# Meeting an acidic helical surface with a nanobody

This site poses a problem of charge and shape. The target offers two helical stretches rich in glutamate, with a small greasy patch and a few arginines among them. A binder has to answer the negative charge, find something to pack against, and avoid crowding the arginines. The target is a putative pterin-4-alpha-carbinolamine dehydratase from Streptomyces, and the binder is a nanobody. Every structure here is modelled, and each effect on binding is a computed judgement, taken from how a structure prediction model rates the interface, not a measurement.

Target sequence: MPSAPLSQKEIEDRLRELPGWAFEDDRIIRTYRLATHFAASALVAHIACLQQELDHHSDLTLGYNTVRLSVHTHDAGGVVTEKDFELAERVASLAPSHGAS

Starting nanobody: QVQLVESGGGLVQAEGSLRLSCLVSGDFSGAYSWGWYRQAPGKQREFVARIGKYGYEVYADSVRGRFTISKDNSKKTLYLQMGSLQPEDTAVYYCRLLKKEEYWGQGTQVTVSS

Modelled complex:
Amino acid sequence: MPSAPLSQKEIEDRLRELPGWAFEDDRIIRTYRLATHFAASALVAHIACLQQELDHHSDLTLGYNTVRLSVHTHDAGGVVTEKDFELAERVASLAPSHGAS
Amino acid sequence: QVQLVESGGGLVQAEGSLRLSCLVSGDFSGAYSWGWYRQAPGKQREFVARIGKYGYEVYADSVRGRFTISKDNSKKTLYLQMGSLQPEDTAVYYCRLLKKEEYWGQGTQVTVSS
Repeated sequence: MPSAPLSQKEIEDRLRELPGWAFEDDRIIRTYRLATHFAASALVAHIACLQQELDHHSDLTLGYNTVRLSVHTHDAGGVVTEKDFELAERVASLAPSHGAS
Repeated sequence: QVQLVESGGGLVQAEGSLRLSCLVSGDFSGAYSWGWYRQAPGKQREFVARIGKYGYEVYADSVRGRFTISKDNSKKTLYLQMGSLQPEDTAVYYCRLLKKEEYWGQGTQVTVSS
């Protein structure tokens, strides 16, 4: 079943509690920086595992020393839902163990 | 309506530990952030720690490494484990819960003697 869309006010209120995440183009966005390409690759692998566990995926971009997430709910019309915030919180929780900032 | 009741405050000597509890009652469905704030005499209320619906933890720099926030959903209780306490940690500590509205507890006094 598709998740219900969150209103812009709900999204903004939620993001005040998630440092580094922003709302842009009906998505929530985070770019992490890491010390090395290997560390960035390891973070990508960990996030991919988490996304499979949650059955919820993002546009995940590996740069040389960055990892960018662009998260929305595709089957709800490409808008932000509660599932996107679940993923964002879980990623935010695991990122420090990788040295990400 | 949501009610928050803090407990566990008191007098403790420097380098000591204390655990604060915040019991949440009422309908808190839709809540997404639980936090601790503190206010020392003559100062503004300041952020201490918060934990999100899915477990993301945020700490103020002044307490990182010394304090640990947690929640027990089955007991409807938010905790703050405070270690290596110093006199500058002396304050009234407030529990906060966010959903559509912001809810605050009455506060519990923590006093750290040297």

Numbering runs sequentially along each chain. On the target, Asp13, Arg14 and Glu17 lie on one helix, with Leu18 and Pro19 in the loop after it; Glu82, Phe85, Glu86, Glu89, Arg90, Ala92 and Ser93 lie on another. In the starting model, the binder's CDR1 and CDR3 face Glu17, while CDR2 spans both helices. Each variant is compared with the best design so far and takes its place only if predicted to bind better.

## Around Glu17: CDR1, Arg50 and CDR3

The first variant combines Y32G, R50S and R96Y. In the binder, Tyr32 packs on the target's Asp13, Arg14 and Glu17, while Arg50 and Arg96 both form salt bridges with Glu17. The predicted effect is strongly negative, and the model no longer places the binder reliably, so no new contacts can be read. A likely reason is that both positive charges facing Glu17 disappear.

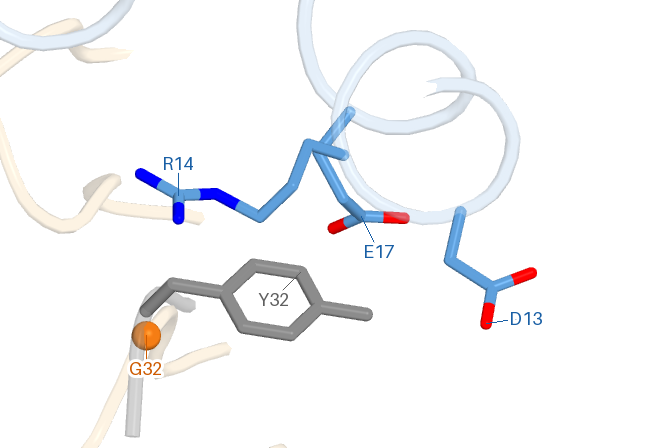
Y32G beside the target's Asp13, Arg14 and Glu17, with the old side chain in gray, the new one in orange and the target in blue, laid onto the earlier pose. Each close-up shows one of several predicted models, with close polar atoms joined by dashes; only those that persist from model to model count as bonds in the text.

The next variant carries R50Y, Y56K and V58L. Binder Arg50 also hydrogen-bonds to the backbone of the target's Glu17; Tyr56 packs on Leu18, Pro19, Glu89, Ala92 and Ser93; Val58 has no steady contact. Together the replacements are predicted to destabilize the complex severely. The new side chains have no dependable placement, though tyrosine at 50 cannot replace arginine's charge.

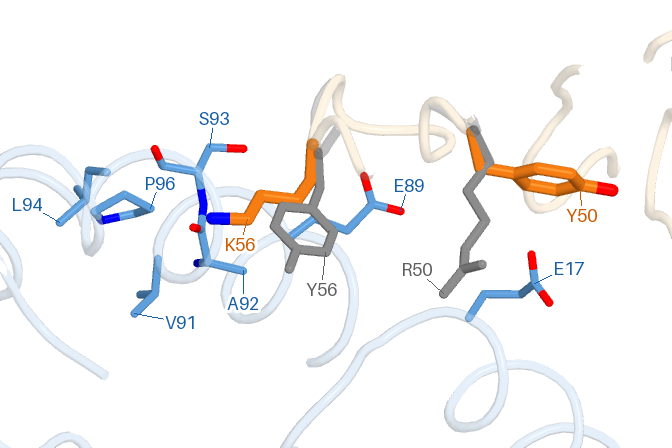
Y56K and R50Y laid onto the earlier pose, near target residues Glu17, Glu89, Ala92 and Ser93.

Y32V, G52K and G55A come next. Tyr32 is the aromatic contact to the first helix, Gly52 only grazes the target's Glu89, and Gly55 offers that glutamate a backbone hydrogen bond. This variant is expected to reduce affinity sharply, again without a trustworthy pose. Valine is smaller than tyrosine and has no ring, which may cost packing at 32.

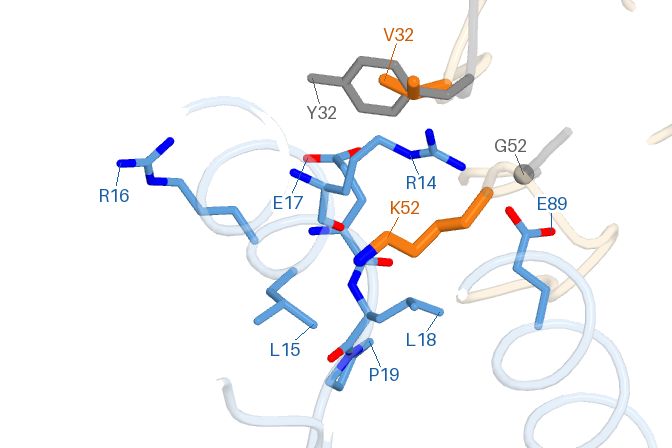
Y32V and G52K laid onto the earlier pose, near target residues Arg14, Glu17, Leu18 and Glu89.

Another variant joins R50V and G52K with L98R, where Leu98 of CDR3 packs on the target's Glu17. Binding is predicted to weaken greatly, and the interface cannot be read with confidence. The variant adds two positive charges but removes the one at 50, which hints that charge near Glu17 is not freely interchangeable between positions.

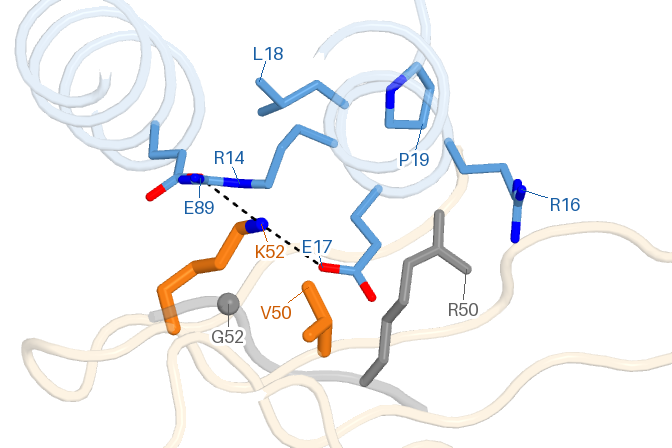
G52K and R50V, near target residues Arg14, Glu17, Leu18 and Glu89.

## The CDR2 tyrosines and the second helix

Here the replacements are Y54N, G55S and Y56F. Binder Tyr54 is the busiest residue at the second helix: it hydrogen-bonds to the target's Glu82, packs on Glu82, Phe85, Glu86 and Glu89, and gives Glu89 a backbone hydrogen bond. Gly55 and Tyr56 also reach Glu89 through their backbones. The predicted effect is again strongly negative, with no reliable pose. Asparagine lacks the ring that covers this surface; whether Y56F is harmful by itself cannot be told.

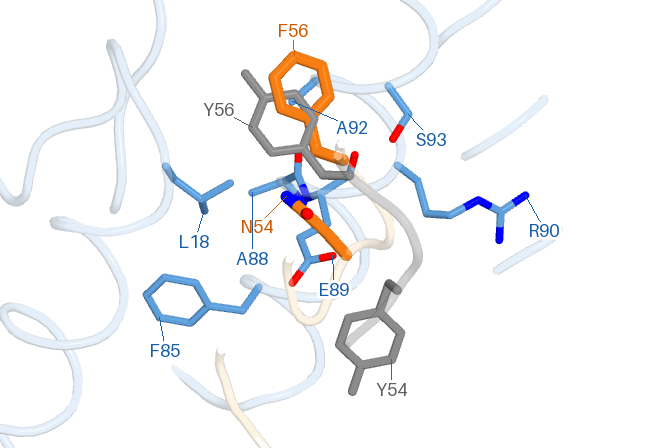
Y56F and Y54N laid onto the earlier pose, near target residues Phe85, Glu89, Ala92 and Ser93.

R50Y returns in a variant with Y54L and Y56D, touching the salt bridge to the target's Glu17 and both tyrosine contacts at once. The complex is predicted to be much less stable, and its new contacts stay undefined. Losing the arginine's charge and two aromatic rings together plausibly leaves little to hold the loop.

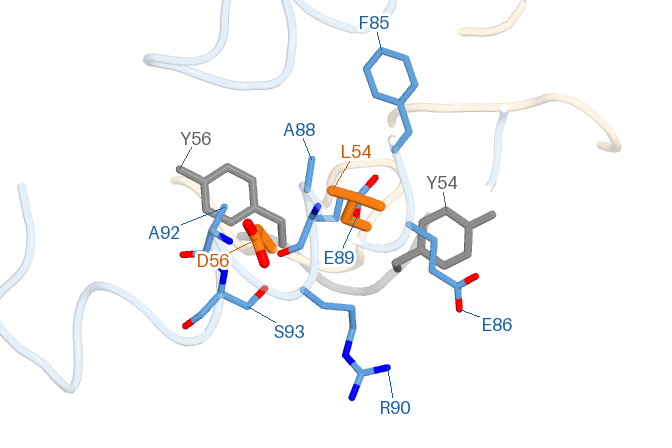
Y54L and Y56D laid onto the earlier pose, near target residues Phe85, Glu86, Glu89 and Ser93.

## The CDR2 tip and Leu98

This variant makes G52L, K53R and L98K. Gly52 barely meets the target's Glu89; Lys53 forms a salt bridge with Glu82 and a backbone hydrogen bond to Glu89; Leu98 packs on Glu17. Binding is predicted to strengthen, and all three replacements are carried forward. Leu52 now packs on Glu17, Arg53 forms salt bridges with Glu82 and Glu89 despite lying near Arg14, and Lys98 pairs with Asp13. Tyr54 shifts, trading its Glu82 contacts for a hydrogen bond to Glu86, packing on Arg90 and a backbone hydrogen bond to Ser93, while Tyr32 loses its packing on Asp13. Added greasy contact and better-matched charge may both help, but the shares cannot be separated.

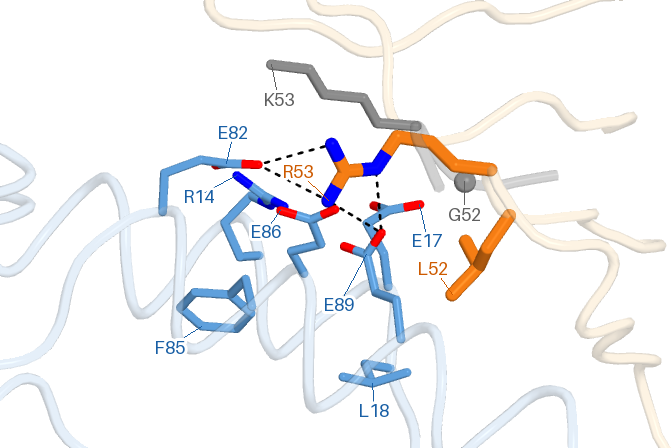
K53R and G52L, near target residues Arg14, Glu17, Glu82 and Glu89.

## Tyrosines 32, 54 and 56 in the shifted interface

Y32Q, Y54E and Y56M replace all three tyrosines. In the best design so far, Tyr32 packs on the target's Arg14 and Glu17, Tyr54 holds its new contacts, and Tyr56 packs on Leu18, Ala92 and Ser93. Affinity is expected to fall steeply, and no firm pose emerges. All three aromatic rings are gone, which probably strips the interface of much of its packing.

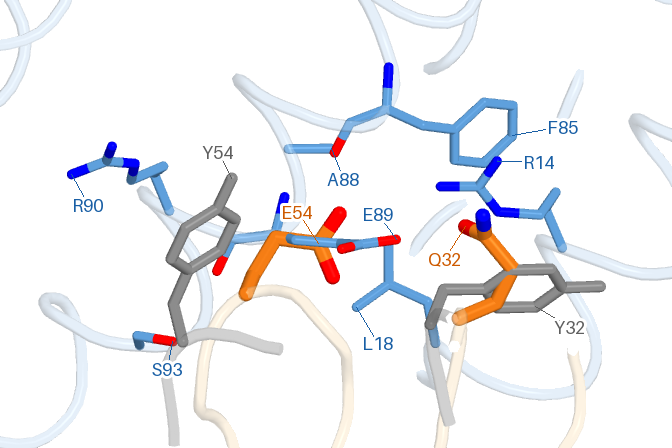
Y54E and Y32Q laid onto the earlier pose, near target residues Arg14, Phe85, Glu89 and Arg90.

Next come Y32R, S33R and Y56V. Ser33, small and polar, packs on the target's Glu17 and hydrogen-bonds to it. The variant is predicted to weaken binding greatly, and its contacts cannot be resolved. Two arginines might seem welcome beside a glutamate, but one of them takes the place of a ring that packs on Arg14, a residue of like charge.

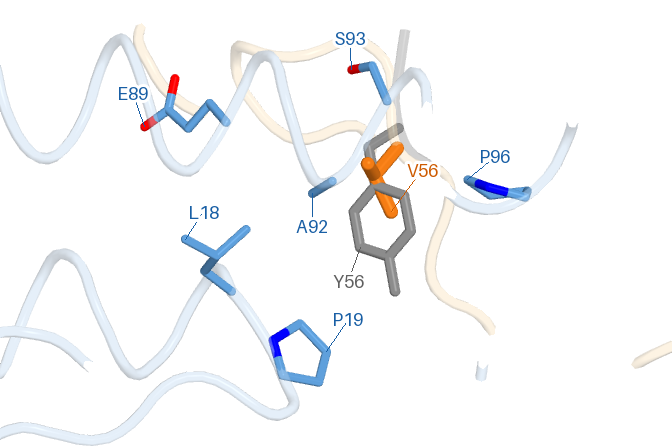
Y56V laid onto the earlier pose, near target residues Leu18, Glu89, Ala92 and Ser93.

Y54E then appears with V58I and E102D. Val58 now packs on the target's Pro19, and Glu102 has no steady contact. The predicted effect is strongly negative, with the binder's placement lost. Glutamate at 54 brings negative charge towards Glu86 and Glu89 and removes the ring, a plausible cause, though the other two replacements are not tested apart.

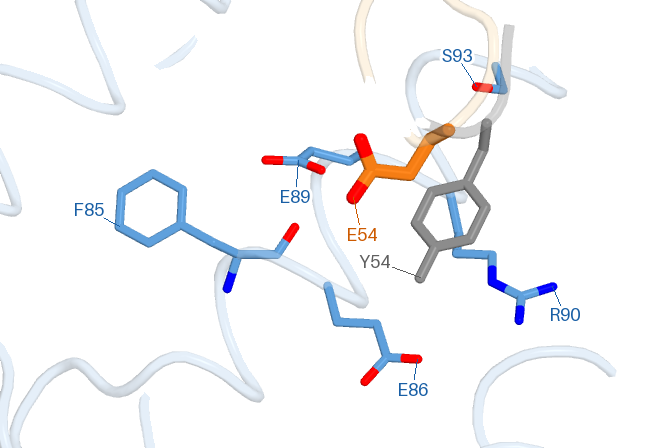
Y54E laid onto the earlier pose, near target residues Phe85, Glu86, Glu89 and Arg90.

## The edge of the interface: Glu57, Lys99 and Lys100

E57T, K99S and K100S lie at the margin. Of the old residues only Lys100 has a steady contact, a salt bridge with the target's Glu10. This variant is predicted to stabilize the complex, so its replacements join the best design so far. None of the new side chains makes a steady contact. Elsewhere, Tyr32 regains packing on Asp13, Leu52 adds packing on Glu89, and Arg53 exchanges its salt bridge with Glu89 for a backbone hydrogen bond. Tyr54 gives up Glu86's hydrogen bond and Arg90, and returns to Glu82. The contacts don't clearly explain the gain.

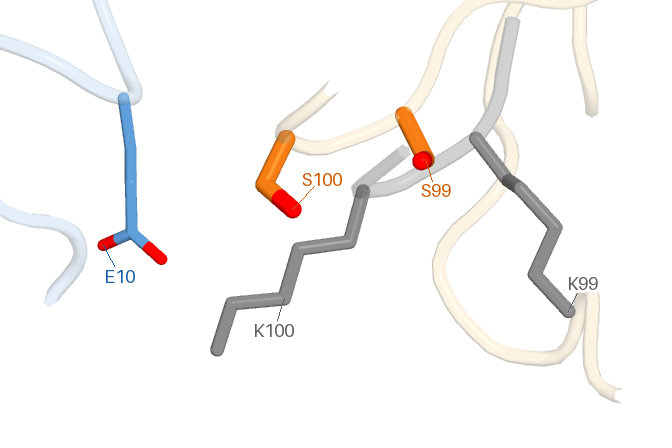
K100S and K99S, near the target's Glu10.

## CDR2 and CDR3 across both helices

Y54R, V58Y and R96H alter contacts to both helices: Tyr54 at the target's Glu82, Phe85, Glu86 and Glu89, Val58 at Pro19, and Arg96 at Glu17. The complex is predicted to be severely destabilized, and no pose can be trusted. Arginine at 54 has the charge to suit those glutamates, so the missing aromatic ring may matter more.

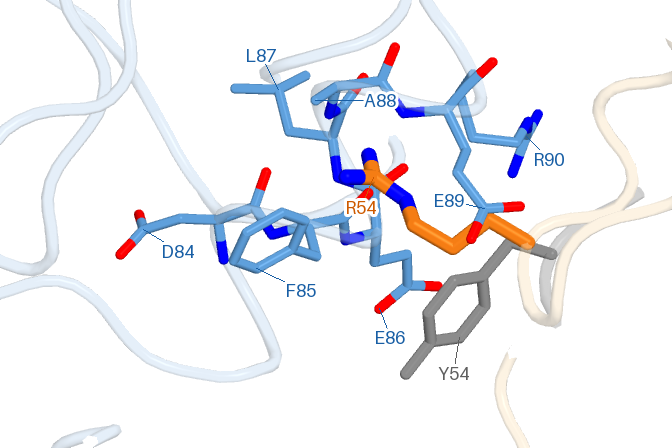
Y54R laid onto the earlier pose, near target residues Phe85, Glu86, Glu89 and Arg90.

## CDR1 and Arg50 revisited

Y32F, S33D and R50F all fall near the target's Glu17, which Tyr32 and Ser33 pack on and Arg50 pairs with. Expected affinity drops sharply, with no dependable new contacts. Phenylalanine at 32 keeps a ring, so the likelier trouble is charge: Asp33 adds a negative one near Glu17 while Phe50 removes a positive one.

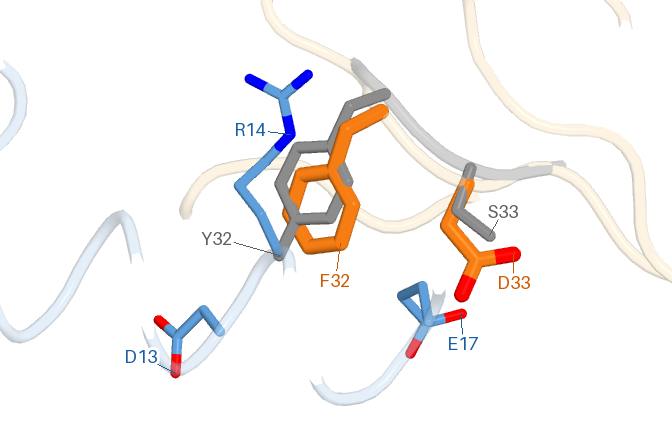
Y32F and S33D laid onto the earlier pose, near target residues Asp13, Arg14 and Glu17.

Y32S, L52V and Y54Q trim three packing residues, including Leu52, which touches the target's Glu17, Leu18 and Glu89. Binding is predicted to be far weaker, and the pose is lost. The smaller or ringless side chains probably cover less surface.

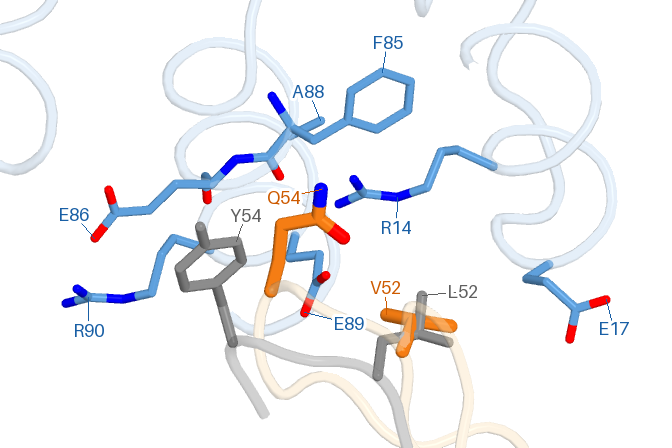
Y54Q and L52V laid onto the earlier pose, near target residues Glu17, Phe85, Glu86 and Glu89.

L52P, G55E and R96W disturb Leu52's packing, Gly55's backbone hydrogen bond to the target's Glu89, and Arg96's salt bridge with Glu17. The predicted effect is strongly negative, and the new interface is unreadable. The charge balance worsens at both ends, with a glutamate arriving near Glu89 and an arginine leaving Glu17.

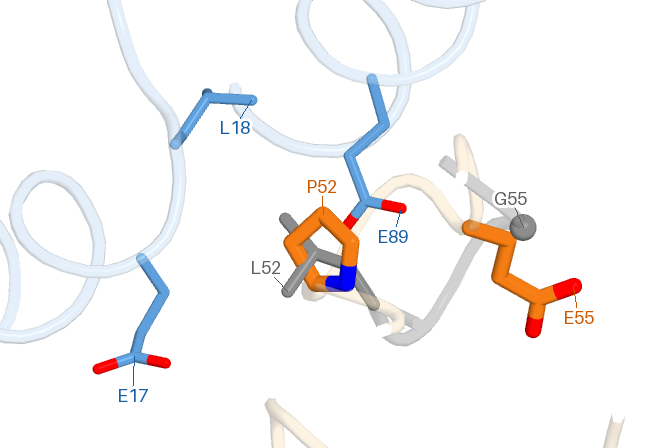
L52P and G55E laid onto the earlier pose, near target residues Glu17, Leu18 and Glu89.

Y32A, S33R and R50E again change the group facing the target's Glu17. This variant is predicted to destabilize the complex severely, without a confident arrangement. R50E sets negative charge against negative charge, and S33R may not make up for it.

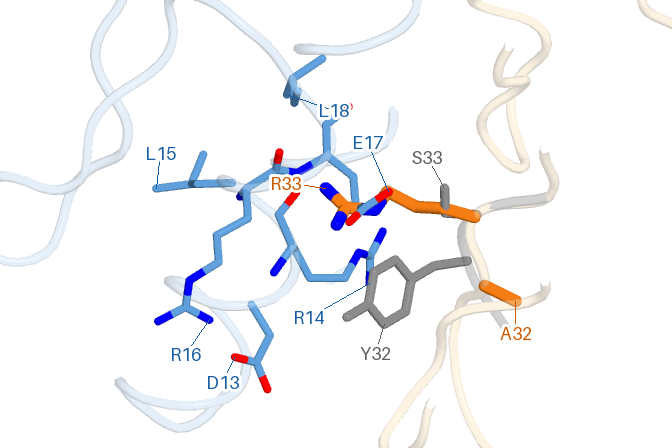
S33R and Y32A laid onto the earlier pose, near target residues Asp13, Arg14, Glu17 and Leu18.

The overall best is therefore the design carrying G52L, K53R, L98K, E57T, K99S and K100S, predicted to bind far better than the start.

Final nanobody: QVQLVESGGGLVQAEGSLRLSCLVSGDFSGAYSWGWYRQAPGKQREFVARILRYGYTVYADSVRGRFTISKDNSKKTLYLQMGSLQPEDTAVYYCRLKSSEEYWGQGTQVTVSS

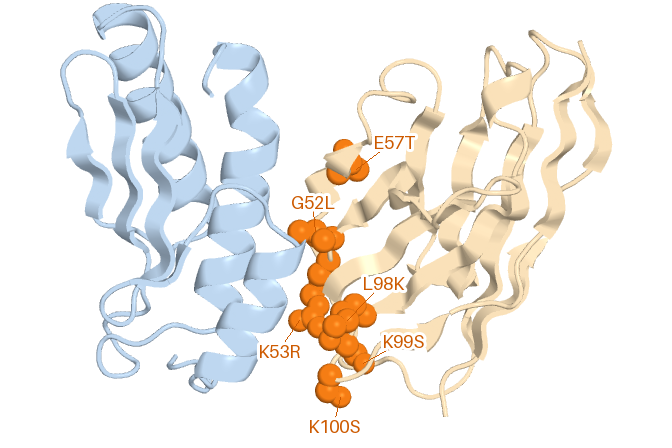
The whole final complex, with the target in pale blue, the binder in pale orange, and the side chains that differ from the start as orange spheres.

## What this target wants from a binder

The predictions favor positive charge facing the target's Glu17, supplied by Arg50 and Arg96. No uncharged or acidic replacement at 50 holds up, nor does tyrosine, histidine or tryptophan at 96. Beside them, a small polar Ser33 is favored over aspartate or arginine.

They also favor tyrosine at 32, 54 and 56. At 54, no ringless side chain succeeds, whether polar, greasy or charged. At 32 and 56, even phenylalanine appears only in losing variants, but always with other changes, so the value of the hydroxyl stays open.

At the CDR2 tip, leucine at 52 and arginine at 53 belong to a favored set, packing near Glu17 and pairing with Glu82. Lysine, valine and proline at 52 fare badly in company. Gly55 is best left alone, as alanine, serine and glutamate all appear in losing groups, and Val58 merits the same caution. Lys98 came in with the favored set, but its salt bridge is not among the final model's steady contacts. At the margin, Thr57, Ser99 and Ser100 are tolerated together.

What to avoid is acidic side chains facing the glutamates, and the loss of Arg50 or the tyrosine rings. Since every variant changes three residues at once, these are patterns, not isolated effects.